Designing a minibinder for a Burkholderiales zinc ribbon domain-containing protein

Target sequence (possibly one domain of the protein): MAVGIAAVVSCMGGESKPGASEKTPEQLAAEEAACKADLQCWGDKNLIRATFACVPEVERQAKYSHKWIDGTLEPKFERFRWANKEHSVLTYLGDKVQFQNGFGAYQNVSYQCDYDPVAGKVLAVRTAAGRL

Starting binder: DDDDDDERRRLLDDDEVIDLKKNKKRRLAVIVAVLLQPAYEYYKKLKKKNGGKDDDDDEEILEYLMEIAEELVEKILNN

The predicted pose of the binder on its target:
């Protein structure tokens, strides 16, 4: 499946682009710094890594079983904001999980995950009953 | 109608929230991103079935897939 994603990228870009080798290290660093200052850019860029890091931590908040209820093409984290702008830390938010209660019923849970892309780690997770 | 000369209030004005659902182009980019997680889990499942168990190689493959997915998202968002 992952190989298929790579093949699609190549087809969508047409012929092999020299784009990966067009930018100097200085240009890449300047783009990174500019992106870090822009919530939309930084949040979009780190959505994938944040999702991979945050999902297990959200799951660990369940006392009993959990069930993800996101659709096939629906992201588990649909919103993000700054957690700490000066340190480039983001909060990713979602409401696509249910936690099983002590009676066996599944209840909707909203979650917030503070993710530090520079350190590559989750700083905190918060959950609450209900949807966003 | 805010007092806009208070530097401490500027630090507290970080309640801006980006919602991925509000833009079709951004939602398409997210679709690419969300497919990566199940694809990686499926790859790990297949590798385990074939007797593989090398965690370091798995992390390297994940990083490669993330880089590809990030480039694809960037192209979608910039086009």

All structures and binding effects described here are computed; none has been measured.

1. How do the binder swaps p.Tyr40Arg (helix 2) and p.Leu72Met (helix 3) compare with the starting parent? Prediction: the mutant ranks worse and is dropped. Tyr40 has no lasting target contact, while Leu72 rests against target Val9. The mutant cannot be placed reliably, so the cause is unclear.

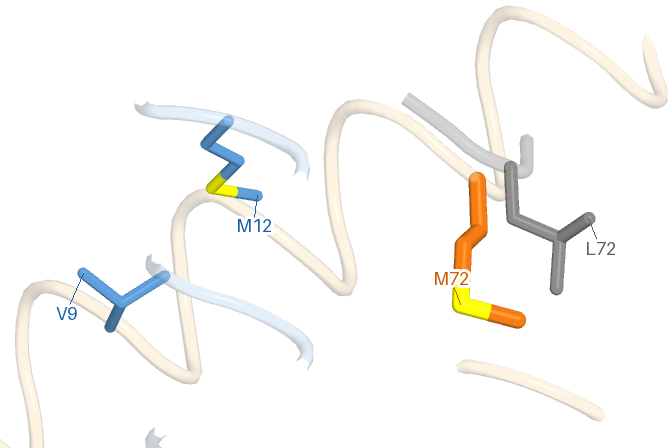
Binder swap p.Leu72Met near target Val9 and Met12, with the old side chain gray, the new one orange and target residues blue. In every panel, a dashed line is a polar contact in that particular model; only those that persist from model to model count as bonds in the text.

2. What follows from p.Leu35Met (helix 2) and p.Glu70Asp (helix 3)? Prediction: computed binding is about unchanged, and the parent stays. Met35 loses leucine's contact with target Leu73, and the shorter Asp70 loses the salt bridge to target Arg49. Neither contact seems indispensable here.

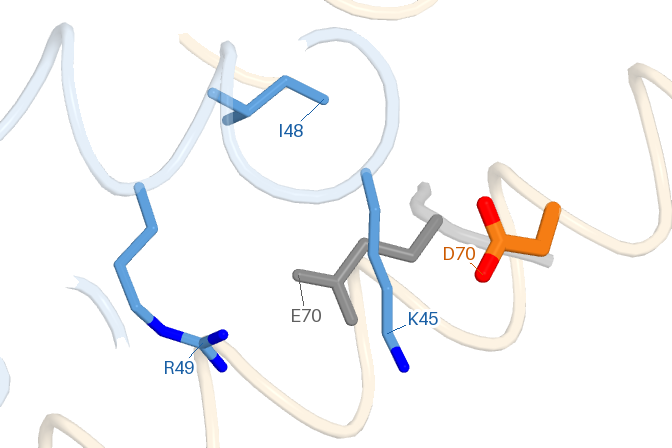
p.Glu70Asp near target Lys45, Ile48 and Arg49.

3. What about the loop swap p.Leu20Arg, with p.Gln37Trp and p.Leu65Trp in the helices? Prediction: the mutant comes out behind. In the parent, Leu20 nestles against target Leu47, Glu78 and Phe80, Gln37 meets target Phe52, and Leu65 grazes target Ala2. A charge in that largely oily site may be costly, but no dependable pose emerges to separate the swaps.

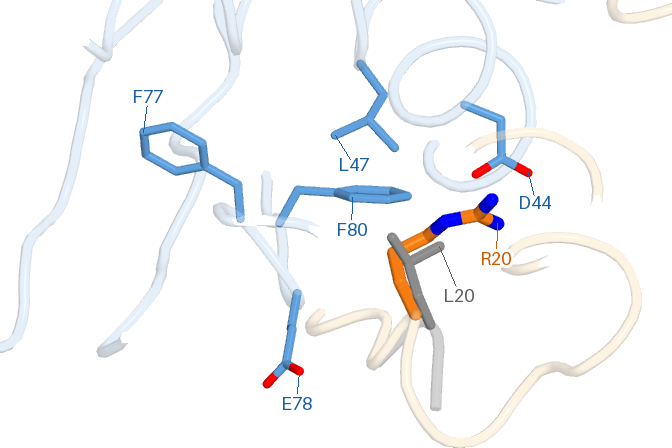
p.Leu20Arg near target Leu47, Glu78 and Phe80.

4. How do p.Val17Ser (loop) and p.Lys75Arg (helix 3) fare? Prediction: the calculation disfavors them. Val17 lies against target Arg79 and Arg81, and serine offers less nonpolar surface. Arginine retains the positive charge that Lys75 holds near target Lys17. The mutant's pose is uncertain, so these explanations are tentative.

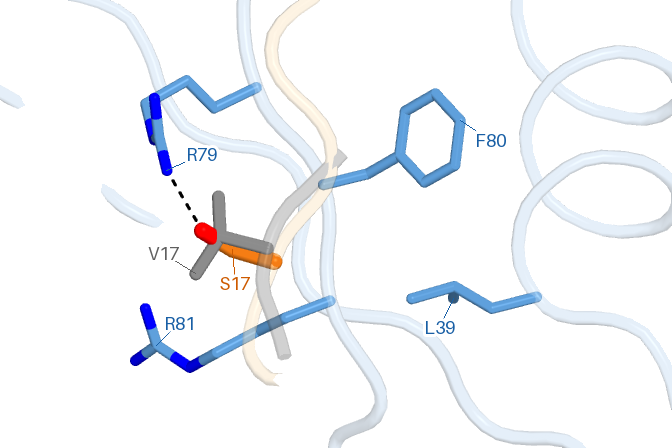
p.Val17Ser near target Arg79 and Arg81.

5. What happens with p.Leu20Asp and p.Tyr40Met? Prediction: computed binding goes down, and no clear pose forms. As Tyr40 makes no persistent contact, suspicion falls on Asp20, which would bring negative charge to target Leu47, Phe80 and Glu78. Both charged replacements of Leu20 accompany losses, though neither is tested alone.

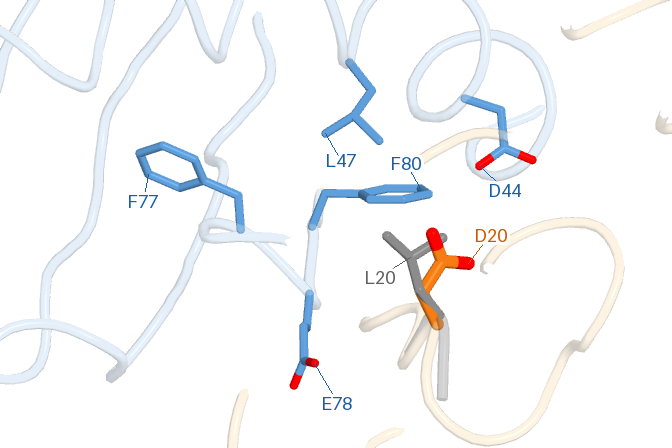
p.Leu20Asp near target Leu47, Glu78 and Phe80.

6. Where do the loop swaps p.Ile18Leu and p.Asn23Ser, with p.Leu36Val in helix 2, leave the design? Prediction: it ranks better and becomes the parent. The pose shifts. Ile18 touched target Leu39, Gln40 and Phe80; Leu18 meets Pro75, Glu78 and Phe80, and its backbone hydrogen bond moves from Phe80 to Glu78. Binder Glu16 inherits Ile18's former place. Binder Asp15 gains a salt bridge to target Arg81, while Asp19 loses its bridge to target Arg79. Val36 still touches target Phe52, and position 23 remains unengaged. The loop's new alignment may explain the gain, but no swap is isolated.

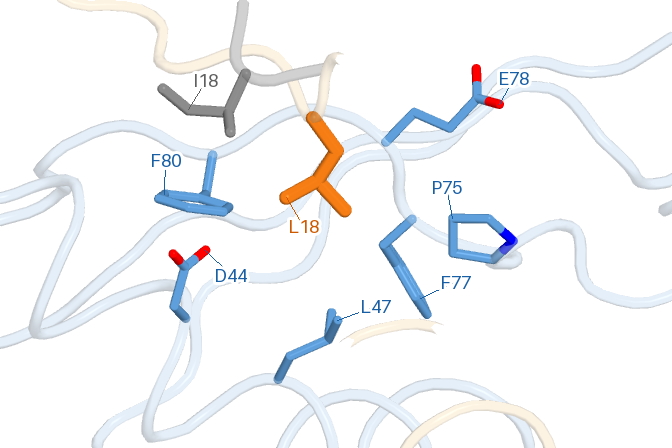
p.Ile18Leu near target Pro75, Glu78 and Phe80, with the old binder laid onto the new pose.

7. What is the effect of p.Ala33Phe (helix 2) and p.Ala69Leu (helix 3)? Prediction: the mutant ranks far worse. Ala33 sits against target Ile48, which Ala69 just brushes. Larger side chains could crowd this meeting point, although there is no trustworthy pose to confirm it.

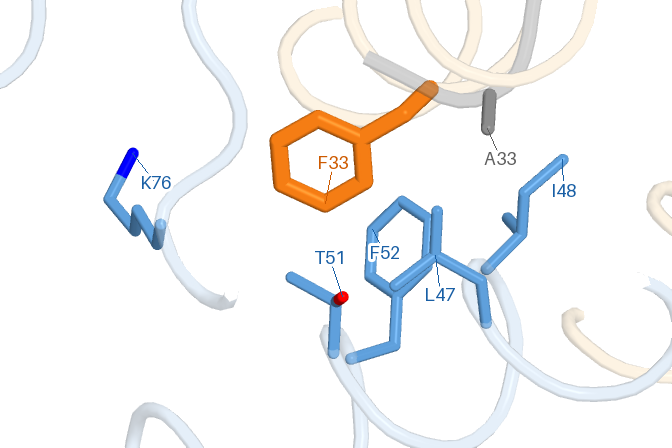
p.Ala33Phe near target Leu47, Ile48 and Phe52.

8. How does a mutant with p.Leu12Phe, p.Val34Ile and p.Ala69Ser, one in each helix, compare? Prediction: it falls far behind, with its placement unresolved. Leu12 has no regular target partner, Val34 fits against target Leu73 and Pro75, and Ala69 borders target Ile48. Extra bulk at 34 or polarity at 69 might disturb the fit.

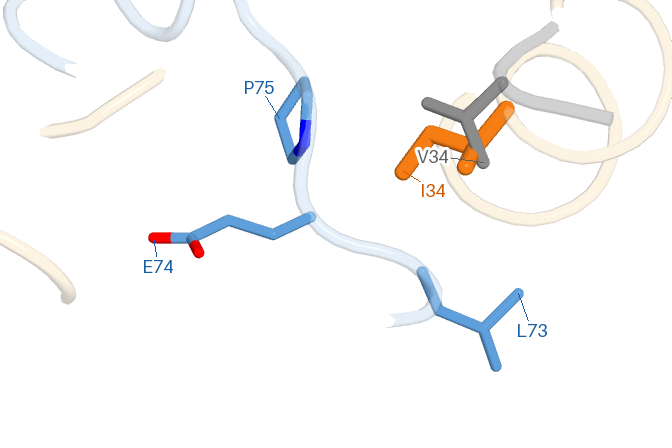
p.Val34Ile near target Leu73, Glu74 and Pro75.

9. What comes of replacing acids with amides through p.Glu16Asn and p.Glu70Asn? Prediction: a weaker binder is expected. Glu16 contacts target Leu39 and Gln40 and pairs its backbone with Phe80; Asn16 only skims that area. Asn70 gives up the salt bridge to target Arg49, though binder Glu67 forms one. Since mutant 2 tolerates losing that bridge, the loosened loop is the likelier cause.

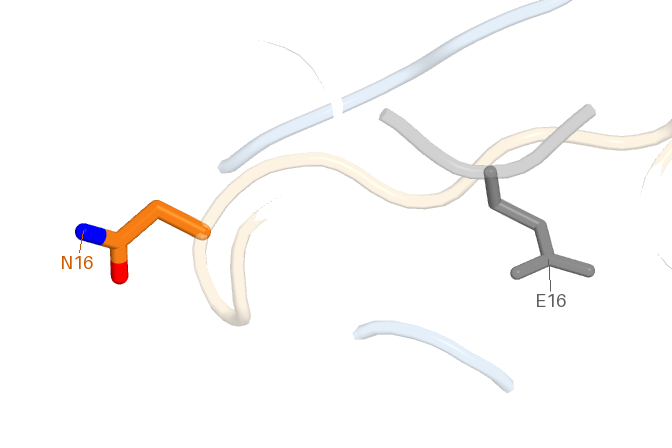
p.Glu16Asn, with the old binder laid onto the new pose and no target residue close enough to draw.

10. How do p.Glu16Thr and p.Leu18Lys in the loop fare alongside p.Glu63Asp in helix 3? Prediction: computed binding drops sharply, leaving no credible pose. Both residues that pair with the target backbone change, and lysine puts a charge where leucine covered target Phe80. Asp63 may also be too short to preserve the bridge to target Arg49.

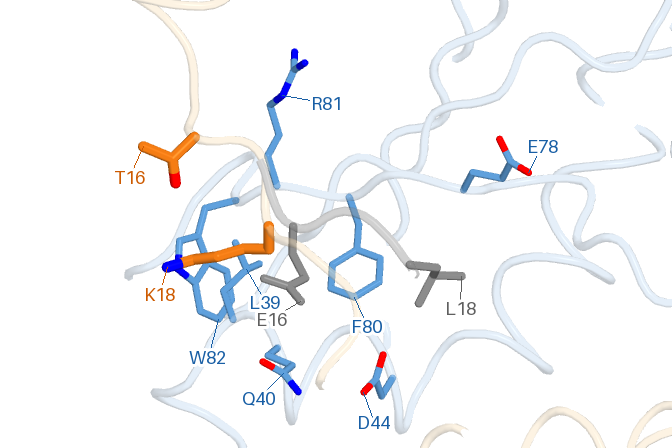
p.Leu18Lys and p.Glu16Thr near target Leu39, Glu78 and Phe80, with the mutant laid onto the parent's pose.

11. What about p.Leu20Trp, p.Val36Ala and p.Glu71Tyr? Prediction: the calculation strongly disfavors this mutant. Leu20 now only grazes target Pro75, as Glu71 does target Val8, while Val36 leans on target Phe52. Alanine would cover less of that ring and the aromatics might not fit, but the pose is too uncertain to say.

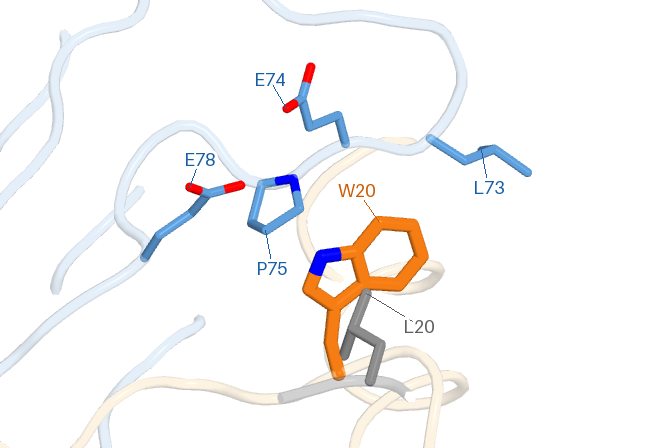
p.Leu20Trp near target Leu73, Pro75 and Glu78.

12. What results from p.Leu11Met, p.Leu18Gln and p.Ala33Val? Prediction: the mutant ranks much worse and finds no definite pose. Leu11 has no stable contact to lose. Gln18 makes the contact with target Phe80 polar, and branched Val33 adds bulk beside target Ile48. Either could be responsible, echoing mutants 10 and 7.

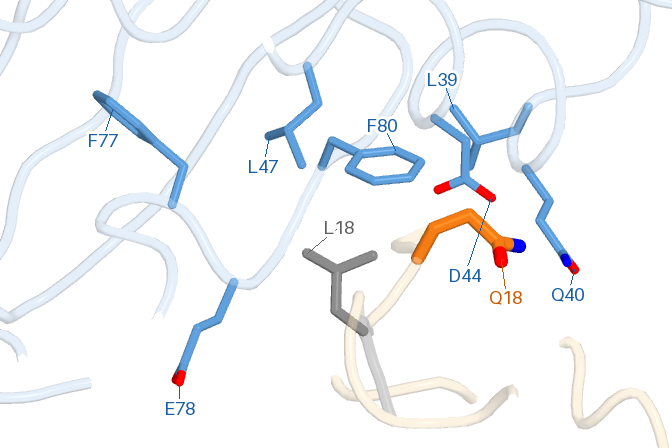
p.Leu18Gln near target Leu47, Glu78 and Phe80, with the mutant laid onto the parent's pose.

13. How do the charge changes p.Gln37Glu and p.Glu70Lys play out? Prediction: a much weaker binder is expected. Glu37 would put an acid against target Phe52, and Lys70 would turn attraction to target Arg49 into repulsion. That could cost more than merely losing the bridge, though no reliable pose supports the inference.

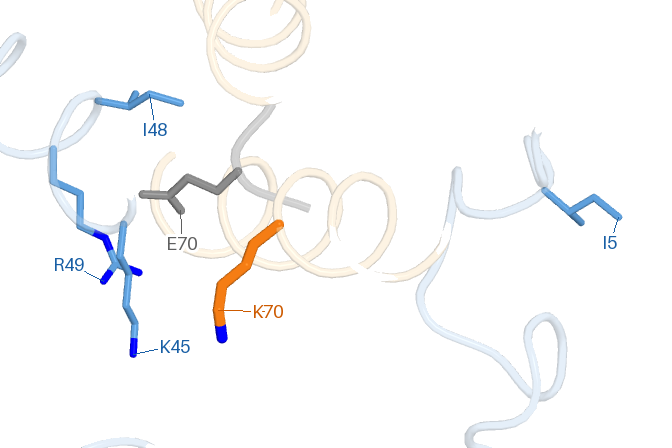
p.Glu70Lys near target Lys45, Ile48 and Arg49.

14. What do p.Asp15Glu (loop), p.Glu63Gln and p.Glu71Asp (helix 3) do? Prediction: the ranking is essentially level, so the parent remains. Glu15 keeps the salt bridge to target Arg79 but not Arg81. Gln63 trades a bridge to target Arg49 for a hydrogen bond, and Asp71 loses a faint contact with target Val8. These exchanges appear tolerable together.

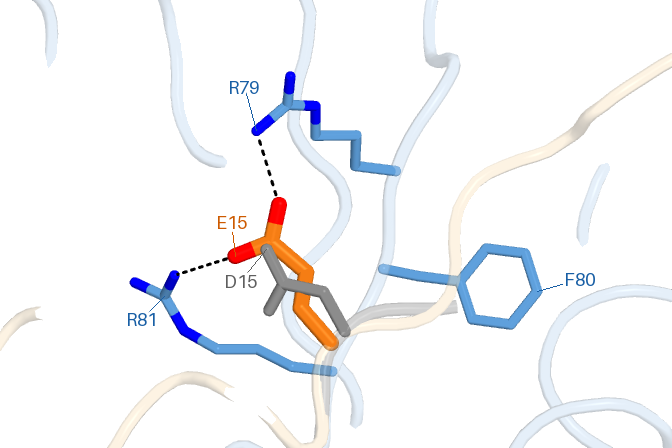
p.Asp15Glu near target Arg79, Phe80 and Arg81.

15. What follows from p.Glu7Phe (helix 1) and p.Met66Ile (helix 3)? Prediction: the mutant comes out ahead and becomes the parent. Glu7 had no consistent partner, whereas Phe7 lies across target Ser110, Tyr111, Gln112, Arg126 and Ala128. Binder Arg8 gains hydrogen bonds to the backbone of target Ala129 and Arg131, and binder Leu11 reaches target Leu93. Ile66 keeps methionine's contacts with target Ile48, Arg49 and Phe52. The ring plausibly anchors helix 1, although the swaps are not tested separately.

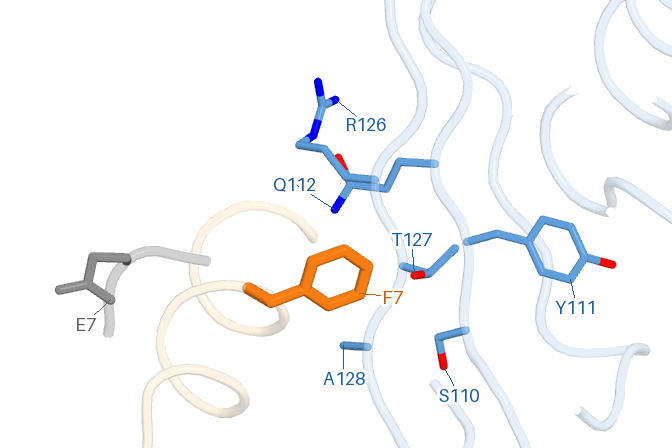
p.Glu7Phe near target Ser110, Gln112 and Ala128, with the old binder laid onto the new pose.

16. How do p.Glu16Asp, p.Ile31Leu and p.Ala33Asn compare? Prediction: computed binding falls. Glu16 touches only target Leu39 in this parent, and Asp16 adds Gln40 and backbone pairing with Phe80. Leu31 keeps the contact with target Leu73, while Asn33 meets target Leu47 as well as Ile48. These contacts do not explain the loss, though burying a polar amide among oily side chains might.

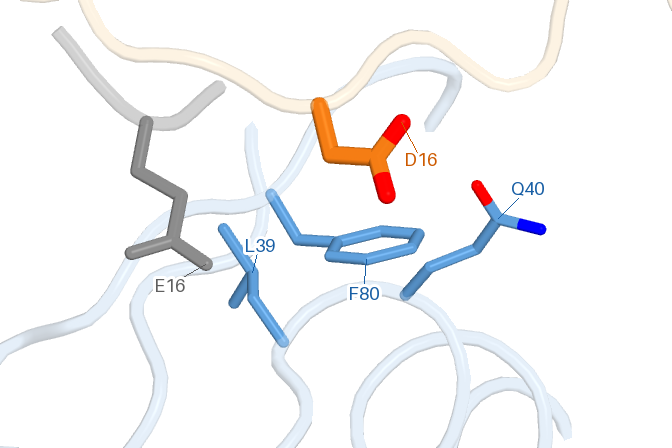
p.Glu16Asp near target Leu39, Gln40 and Phe80, with the old binder laid onto the new pose.

17. What happens with p.Asp4Leu (helix 1) and p.Ala29Ile (helix 2)? Prediction: the calculation favors the mutant, and both swaps are kept. Leu4, like aspartate, only brushes target Ala128. Ile29 reaches target Asp44, where alanine had no lasting contact. Binder Ala33 gains target Leu47, and binder Glu74 and Leu77 engage target Lys45, while binder Ile31 and Ile66 lose target Leu73 and Ile48, respectively. Ile29 may fill a gap, but its share of the gain is unknown.

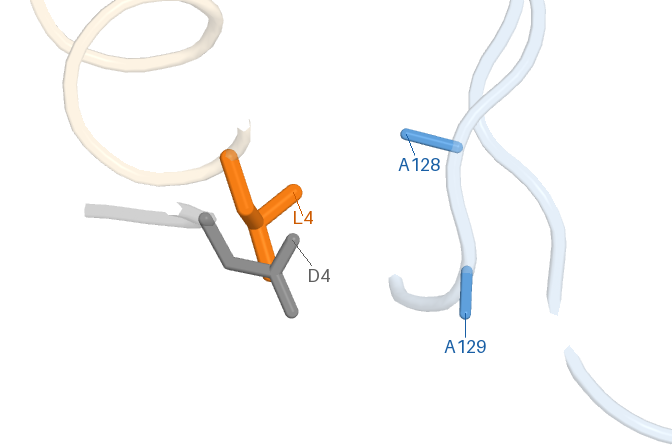
p.Asp4Leu near target Ala128 and Ala129.

The best design ranks far better than the start and has a confidently predicted interface. It carries p.Asp4Leu, p.Glu7Phe, p.Ile18Leu, p.Asn23Ser, p.Ala29Ile, p.Leu36Val and p.Met66Ile.

Final binder: DDDLDDFRRRLLDDDEVLDLKKSKKRRLIVIVAVLVQPAYEYYKKLKKKNGGKDDDDDEEILEYLIEIAEELVEKILNN

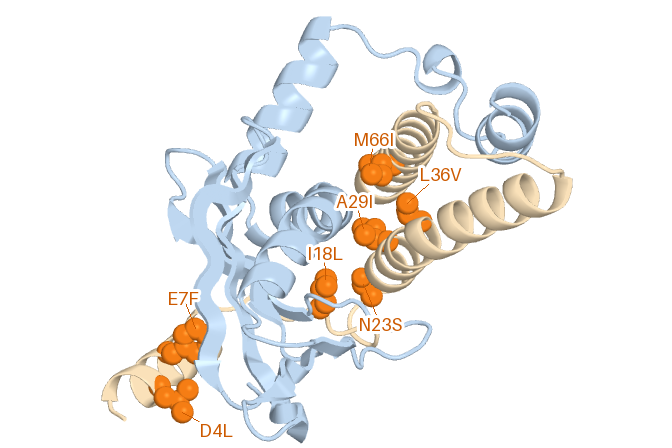
The whole final complex, with the target pale blue, the binder pale orange and side chains that differ from the start as orange spheres.

For this target, the predictions favor a binder loop that pairs its backbone with target Glu78 and Phe80, with Glu16 beside target Leu39 and nonpolar Leu18 against target Leu47 and Phe80. They also favor an aromatic ring at binder position 7, over target Gln112 and Ala128. Helices 2 and 3 supply a close, mostly nonpolar fit: Ile29 by target Asp44, small Ala33 against target Leu47 and Ile48, Val34 on target Leu73 and Pro75, and Val36, Leu62 and Ile66 around target Phe52. Binder acids at 15, 63 and 70 complement target Arg79, Arg81 and Arg49, though individual bridges appear expendable.

The predictions argue against polar or charged residues at binder position 18, anything larger than alanine at 33 or 69, and a positive charge facing target Arg49. Every mutant combines swaps, so these preferences remain inferences.